# Nanobody recognition of a Bacillota protein tyrosine phosphatase

The target is a protein tyrosine phosphatase from Bacillota: MIKVMFVCHGNICRSPMAEFIMKKLVSDCGLTDEFYIASSATSTEELGNPVYPPARSELAEHSIGCAGKTAVQLRKSDYEKYDYFIGMDTANIRNMNRIF

The starting nanobody, numbered sequentially along its chain, is: QVQLQESGGGLVQAGGSLRLSCAASGSVSNIGFTTWYRQAPGKQREWVATMYKSGSLYYASSVEGRFTLSRDNAKNTVYLQMNSLKPEDTAVYYCNLYYDGEDYWGQGTQVTVSS

Predicted starting complex, target first:
């Protein structure tokens, strides 16, 4: 099983979109059992907030749901739980390195 | 069941102001966010502004600096203050409430800005 964590600043827009797009792609290929896909934030600003409405609308235009997703914080302990950490910009990478 | 009622729409001249209200009734204890959308005739519905329960505020670029969200938690009401109105702001404005993973919608309020 391949475990992927998408990471952005707030975890309400870019990283949730990547998470649910990848979940859809994996499902369409019949590979759901081969991947574990999640997303989290490098900051605390949006913790607990649902996905940003324009991002939800964009996903919905492609028949991709994100119901129930709320922003969660990237934890130091996540380093041992995931195989790949994918940032959305260079600041995400810098901030991830500070957490790990 | 949550019910939403928008109010405050009307006819106003360009440069004028209106304040829209979105009042929620029913058993609503943990709102995720409240969002305003608008739809002009023959166009797709457009996102306008969002207020999260946390207090985070986001605005579409077309309205930023002119529109302001506020909330009265005692009344379960979110307000959209619309200043410096333009004819392109003419639309039916819809309130959306995201609660417990579900969307709730009002019936809409008409805003007409004459040139």
């Amino acid at each position: 099983m391949i475990k992927v964590m998408f990471v952005c600043h707030g975890n309400i827009c870019r990283s949730p979109m990547a998470e649910f797009i990848m979940k859809k792609l994996v499902s369409d290929c019949g590979l759901t059992d081969e991947f574990y896909i999640a997303s989290s934030a490098t900051s605390t600003e949006e913790l607990g907030n649902p996905v940003y409405p324009p991002a939800r609308s964009e996903l919905a235009e492609h028949s991709i749901g994100c119901a129930g997703k709320t922003a969660v914080q990237l934890r130091k302990s996540d380093y041992e739980k995931y195989d790949y950490f994918i940032g959305m910009d260079t600041a995400n990478i810098r901030n991830m390195n500070r957490i790990f | 069941q949550v019910q939403l009622q928008e109010s405050g729409g009307g006819l106003v001249q360009a440069g004028g102001s209106l304040r829209l209200s979105c009042a929620a009734s029913g058993s609503v204890s943990n709102i995720g966010f409240t969002t305003w959308y608008r739809q002009a005739p023959g166009k797709q519905r457009e996102w306008v502004a969002t207020m999260y329960k946390s207090g985070s505020l986001y605005y579409a670029s077309s309205v930023e600096g002119r529109f302001t969200l506020s909330r009265d938690n005692a009344k379960n009401t979110v307000y959209l203050q619309m200043n410096s109105l333009k004819p392109e702001d003419t639309a039916v404005y819809y309130c959306n409430l995201y609660y417990d993973g579900e969307d709730y919608w009002g019936q809409g309020t008409q805003v007409t800005v004459s040139s």

All structures and binding outcomes described here come from computation rather than experiment.

## CDR2 and the target's loop at Pro50

The first mutant changes the binder's Tyr52 to Pro and Ser54 to Ile, both in CDR2. It ranks far lower than the starting design, which remains the reference, the best design so far. In the reference, Tyr52 packs against the target's Ile12, Asn49 and Pro50 and hydrogen-bonds to the backbone of target Pro50 and Tyr52, while Ser54 hydrogen-bonds to target Asn49. Neither replacement has a hydroxyl to offer, and no reliable complex is predicted.

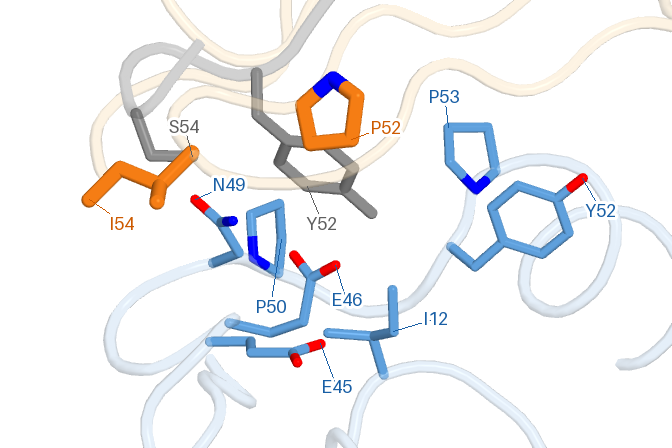
Tyr52 to Pro and Ser54 to Ile near target Asn49 and Pro50, with old side chains gray, new ones orange and target residues blue. Here and below, any dashes link polar atoms that lie close in one sampled model; the text follows the consensus of the predictions, so the two can differ.

Changing the binder's Tyr52 to Phe and Tyr58 to Leu is predicted to diminish binding sharply. Tyr58, also in CDR2, normally rests against target Ile12 and Tyr52 and hydrogen-bonds to target Glu46. Both new side chains are hydrophobic but lack the hydroxyl, which may explain why the mutant finds no convincing position on the target.

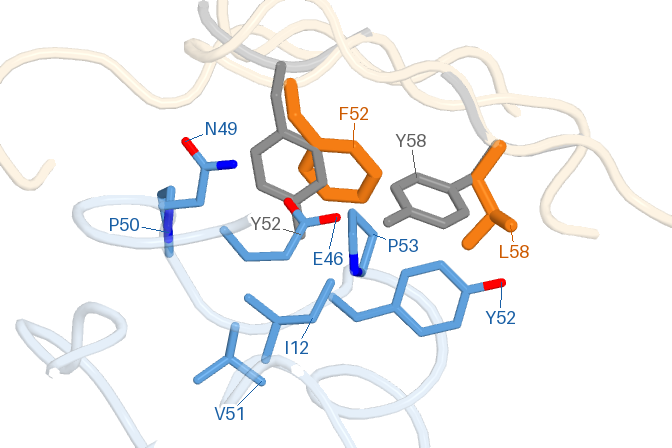
Tyr52 to Phe and Tyr58 to Leu, laid onto the earlier pose, near target Ile12, Glu46 and Pro50.

With Phe33 changed to Met in CDR1, the binder ranks about level with the reference, and the mutation is not kept. Methionine covers target Pro50 and Pro53, as phenylalanine does. A flexible nonpolar chain apparently serves these proline rings as well as an aromatic one.

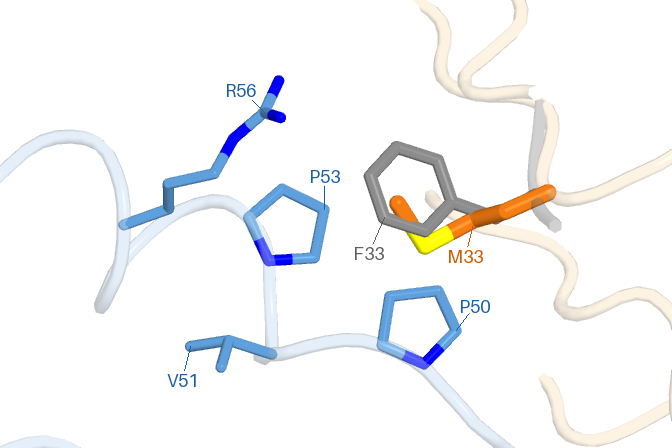
Phe33 to Met beside target Pro50 and Pro53.

The mutant pairing Tyr52 to Leu with Tyr98 to Asn ranks much lower. The binder's Tyr98, in CDR3, lies against target Pro50 and Arg56, so this pair removes aromatic rings from two loops that meet at the same proline. The modelled complex becomes unreliable, and either loss could be responsible.

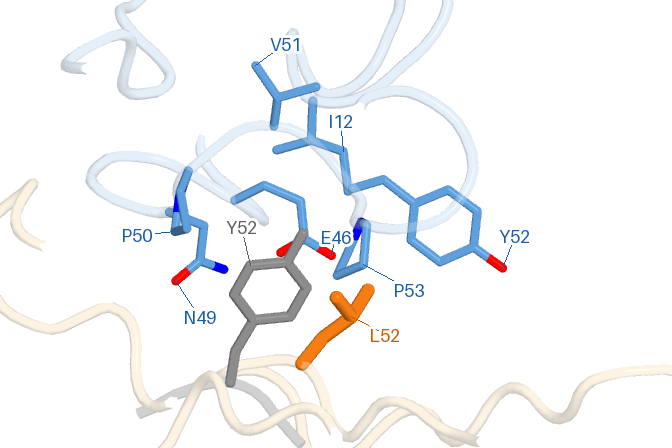
Tyr52 to Leu near target Ile12, Asn49 and Pro50.

For Phe33 to Val together with Tyr52 to Val, the prediction is greatly diminished binding. No dependable pose emerges. Short, branched valines probably cannot fill the space that these binder rings occupy around target Pro50.

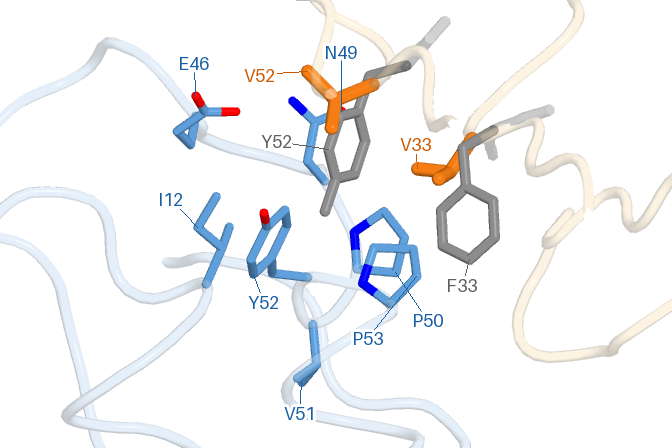
Phe33 to Val and Tyr52 to Val around target Pro50 and Pro53.

## CDR1, CDR3 and the target's prolines

Gly32 to Leu, in CDR1, is predicted to boost binding, and this mutant becomes the reference. Glycine only grazes target Pro50, whereas leucine packs against it. Because this is the sole mutation, the gain belongs to position 32, most likely through burial of more of the proline's nonpolar surface.

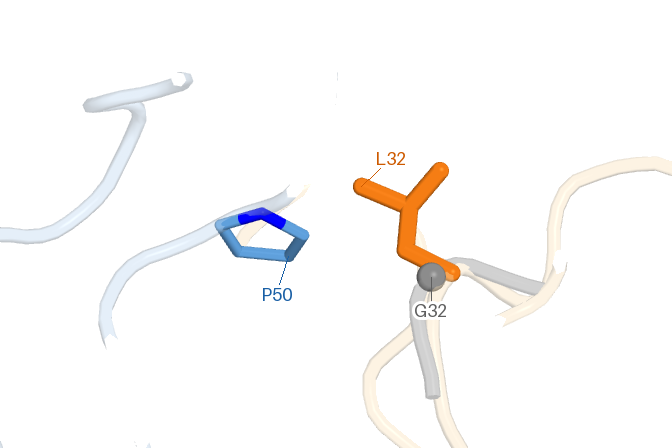
Gly32 to Leu beside target Pro50.

Combining Ser56 to Asn in CDR2 with Tyr98 to Trp in CDR3 gives a mutant that ranks far lower. The binder's Ser56 hydrogen-bonds to target Glu46 in the reference. Asparagine can also donate hydrogen bonds and tryptophan is still aromatic, yet no credible complex forms in the model. Size or geometry may therefore matter at one or both sites.

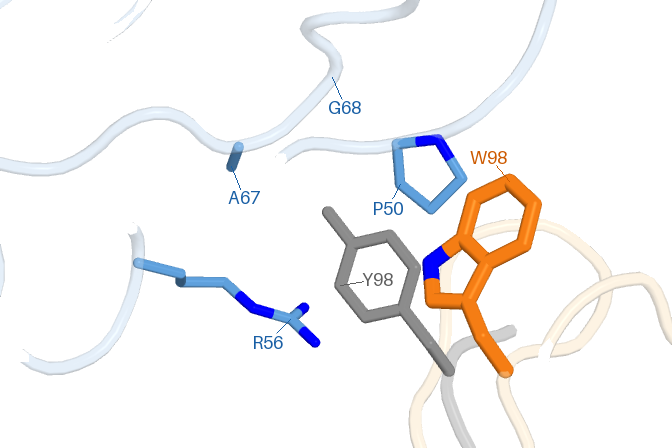
Tyr98 to Trp near target Pro50 and Arg56.

Leu32 to Phe plus Tyr98 to Ser is predicted to diminish binding severely. Both original binder residues lean on target Pro50, and serine is probably too small to replace the tyrosine's contact with that proline and Arg56. Without a trustworthy pose, the two effects cannot be separated here.

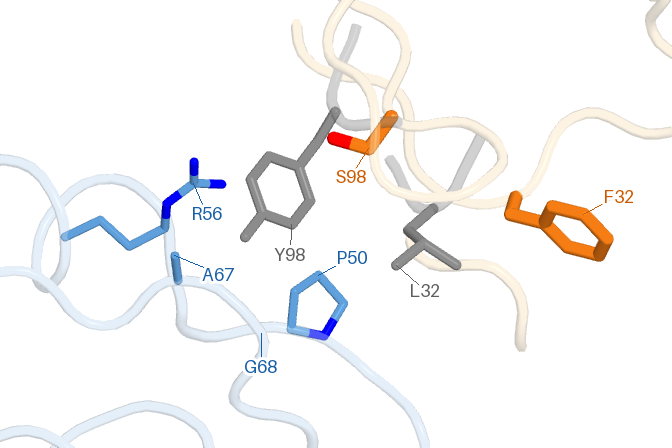
Leu32 to Phe and Tyr98 to Ser near target Pro50 and Arg56.

On its own, Thr50 to Arg in CDR2 ranks far below the reference. The binder's compact threonine sits against Pro53, in a target helix. The arginine mutant cannot be placed with confidence, plausibly because a long, charged chain has neither room nor a charge partner there.

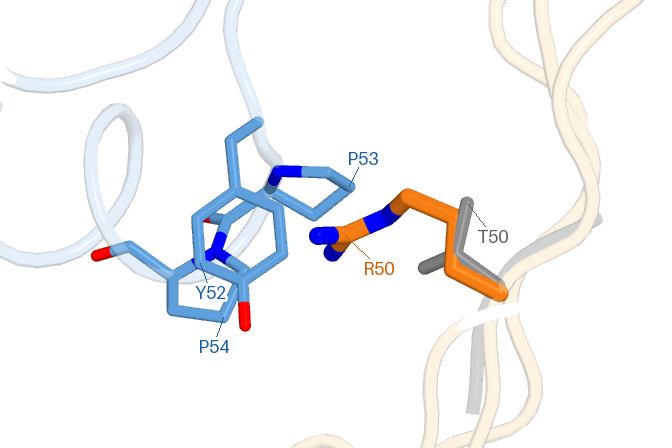
Thr50 to Arg, laid onto the earlier pose, near target Tyr52, Pro53 and Pro54.

## The rim at target Asn49 and Gly68

A mutant carrying Ser54 to Thr in CDR2 and Gly101 to Ile in CDR3 ranks higher and takes over as the reference. Threonine preserves the hydrogen bond to target Asn49 and, with its extra methyl group, also packs against that residue. Isoleucine brushes target Ala67 and Gly68, where glycine has no stable contact. Either addition, or both, could supply the gain.

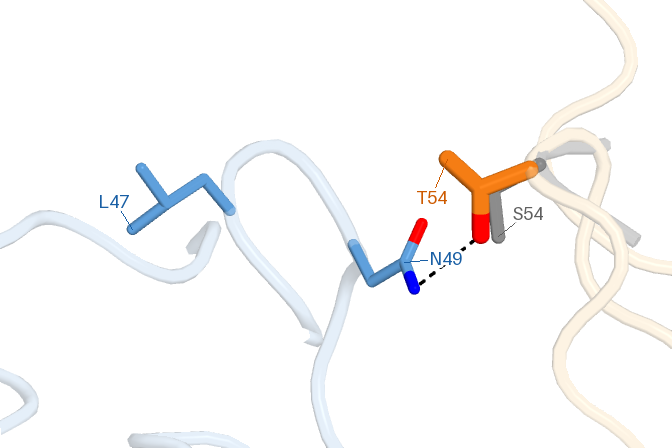
Ser54 to Thr near target Leu47 and Asn49.

Taking Thr54 to Tyr and Ile101 to Phe leaves predicted binding essentially unchanged, so the reference stands. Tyrosine lies against target Gly48 and Asn49 but gives up the hydrogen bond. Phenylalanine settles onto target Gly68 and Thr70, a fuller contact than isoleucine makes. A loss at one site may be offsetting a gain at the other.

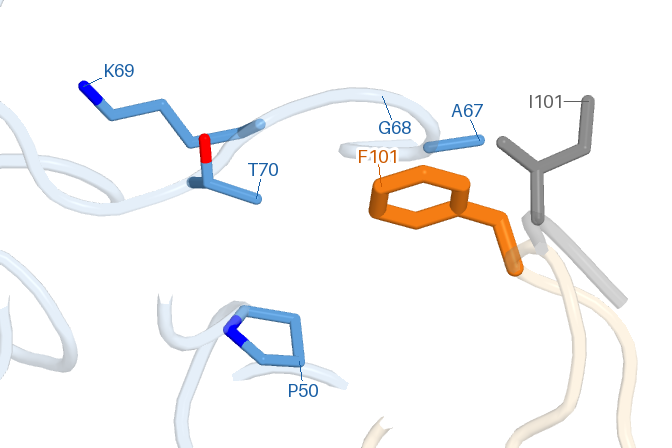
Ile101 to Phe near target Gly68 and Thr70.

## Polar contacts with the target's backbone, Glu46 and Arg56

The binder with Phe33 changed to Leu and Tyr52 to Phe ranks lower. Leucine still meets target Pro50 and Pro53, and phenylalanine still meets target Ile12, Asn49 and Pro50. What disappears is the tyrosine's hydrogen bonding to the target backbone. That points to the hydroxyl as valuable, although a poorer fit of leucine cannot be excluded.

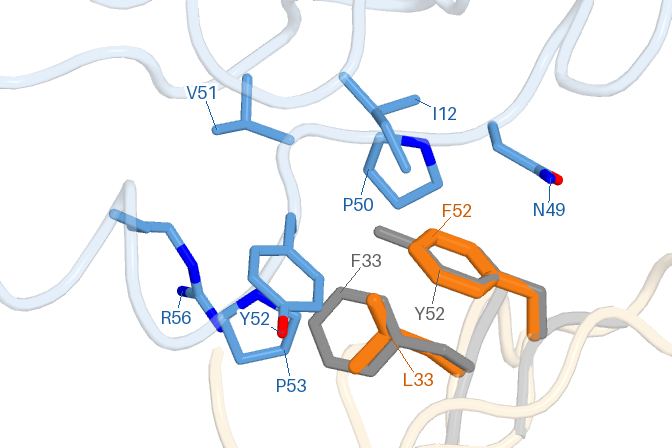
Phe33 to Leu and Tyr52 to Phe around target Asn49, Pro50 and Pro53.

Tyr52 to Lys with Asp103 to Glu is predicted to diminish binding steeply. In the reference, Asp103 of CDR3 forms a salt bridge with target Arg56. Glutamate keeps the charge at a longer reach, while lysine brings a positive charge to a largely nonpolar site. Lysine seems the harsher change, but the model yields no firm pose to confirm this.

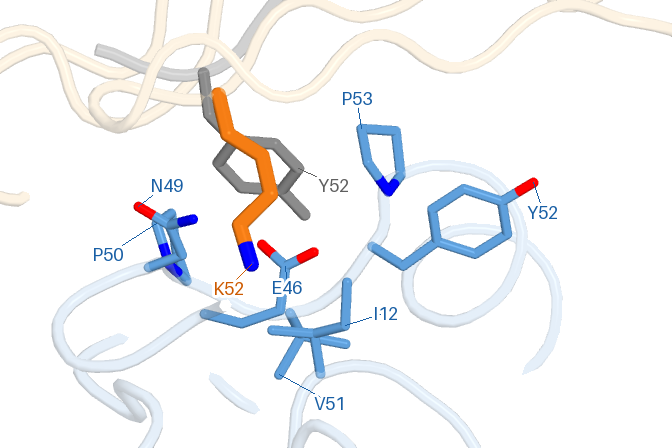
Tyr52 to Lys, laid onto the earlier pose, near target Ile12, Asn49 and Pro50.

When the binder's Tyr52 goes to Thr and Tyr58 to Asn, the mutant ranks much lower. Its placement on the target is uncertain. Both replacements can form hydrogen bonds, but they probably fall short of the target backbone and Glu46, and neither offers a ring to target Ile12.

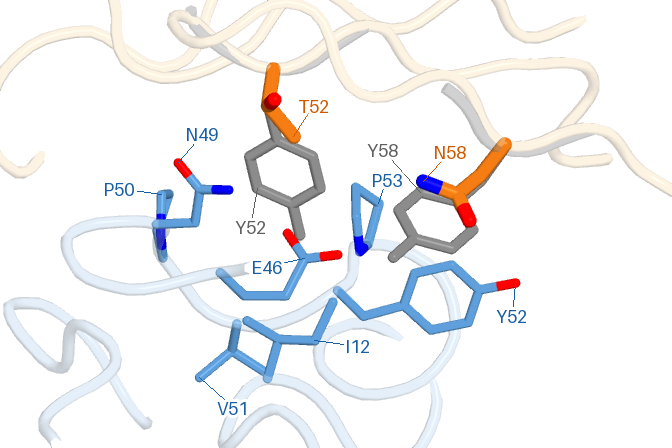
Tyr52 to Thr and Tyr58 to Asn, laid onto the earlier pose, near target Ile12, Glu46 and Tyr52.

A large drop in predicted binding follows Ser56 to Ile combined with Asp103 to Phe. These nonpolar side chains can make neither the hydrogen bond to target Glu46 nor the salt bridge to target Arg56. Leaving those charges unpartnered may be why no clear binding mode is found.

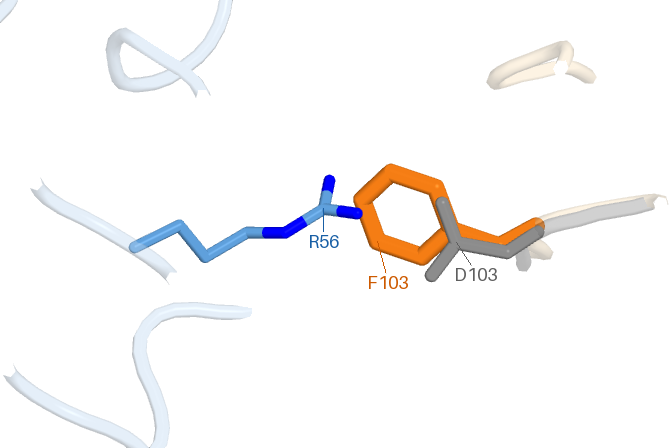
Asp103 to Phe, laid onto the earlier pose, beside target Arg56.

Ser56 to His alongside Tyr98 to Asp ranks far lower, too. Histidine is much bulkier than the serine facing target Glu46. Aspartate could in principle pair with target Arg56, but it sacrifices the ring that covers target Pro50. The predicted pose is too doubtful to tell which matters more.

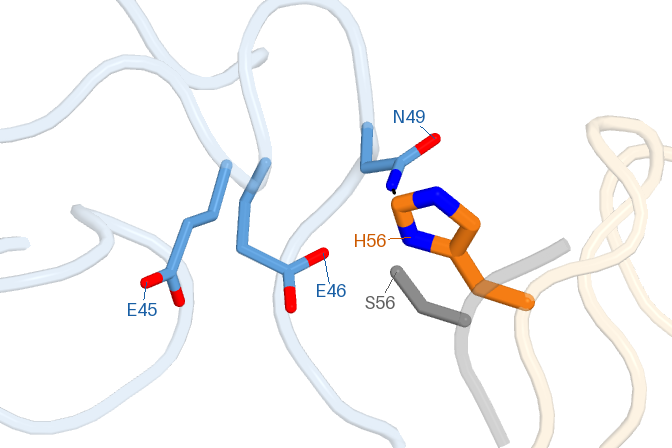
Ser56 to His near target Glu45, Glu46 and Asn49.

## CDR1 and CDR3 around target Pro50 and Thr70

Phe33 to Met and Ile101 to Phe together are predicted to boost binding, and both pass into the new reference. Methionine maintains the packing on target Pro50 and Pro53, while phenylalanine replaces a glancing contact with packing on target Gly68 and Thr70, in a loop. Since Met33 alone is neutral in the starting design, Phe101 is the likelier contributor, though it is never tested by itself.

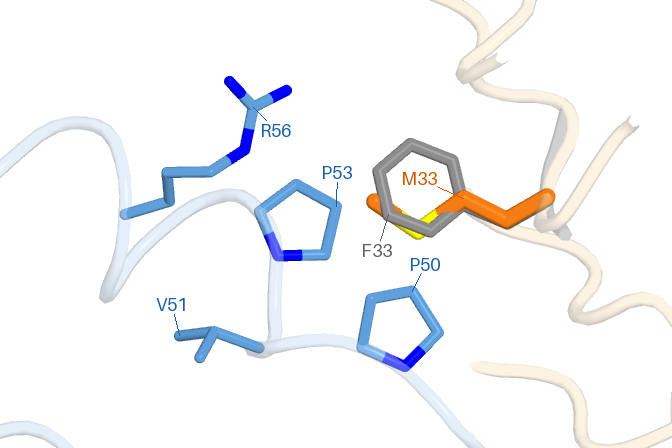
Phe33 to Met near target Pro50, Val51 and Pro53.

Leu32 to Phe, now made alone, ranks about the same and is not adopted. The ring stays on target Pro50 and also reaches target Thr70, an added contact with no evident benefit. This tolerance suggests that Tyr98 to Ser causes the large drop when the two are paired, although the reference differs.

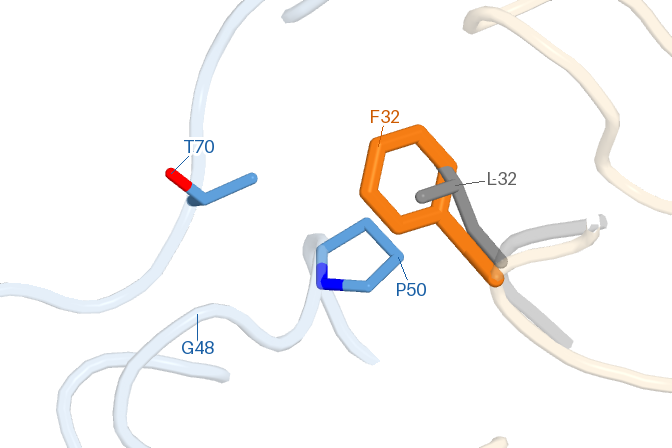
Leu32 to Phe near target Gly48, Pro50 and Thr70.

Val28 to Ile in CDR1 with Glu102 to Arg in CDR3 makes no appreciable difference to predicted binding, and neither is retained. Neither binder position touches the target consistently before or after mutation, which probably explains why even a charge reversal has so little effect.

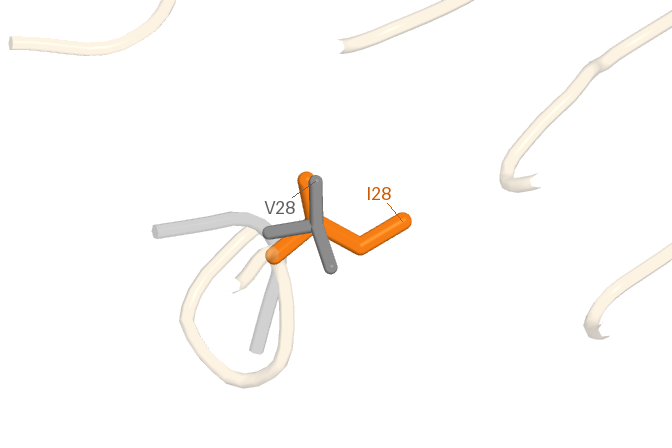
Val28 to Ile, with no target residue close enough to be drawn.

## The interface as a whole

The best design carries Gly32 to Leu, Phe33 to Met, Ser54 to Thr and Gly101 to Phe. It ranks far higher than the starting nanobody, and its interface is predicted with confidence.

Its sequence is: QVQLQESGGGLVQAGGSLRLSCAASGSVSNILMTTWYRQAPGKQREWVATMYKTGSLYYASSVEGRFTLSRDNAKNTVYLQMNSLKPEDTAVYYCNLYYDFEDYWGQGTQVTVSS

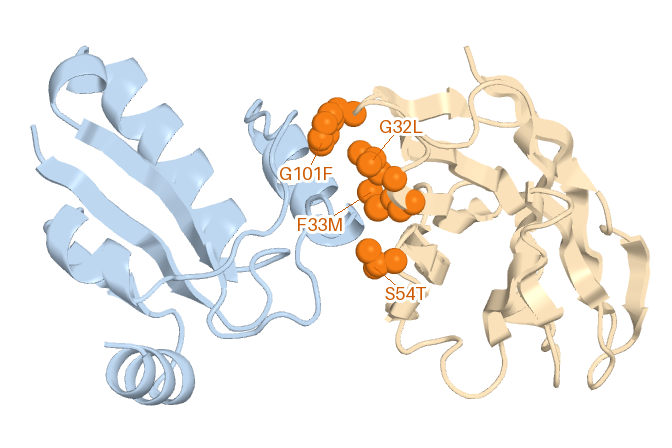
The final complex, with the target pale blue, the binder pale orange and side chains that differ from the start shown as orange spheres.

The predictions favor a binder that surrounds target Pro50 and Pro53 with nonpolar surface: Leu or Phe at 32, Met or Phe at 33, compact Thr at 50 and Tyr at 98. Framework Trp47, never mutated, extends this packing to target Tyr52 and Pro54. At binder position 52 they favor tyrosine, which combines ring packing with hydrogen bonds to the target backbone. Every mutant lacking it ranks lower, although each also carries a second mutation.

Around this center, the favored designs present Ser56 and Tyr58 to target Glu46, Thr54 to target Asn49, Asp103 to target Arg56 and Phe101 to target Gly68 and Thr70. The predictions argue against arginine at binder position 50 and, on the evidence of paired mutations, against replacing the binder's Tyr52, Ser56, Tyr58, Tyr98 or Asp103. The gains come from adding modest packing while leaving the existing hydrogen bonds and salt bridge intact.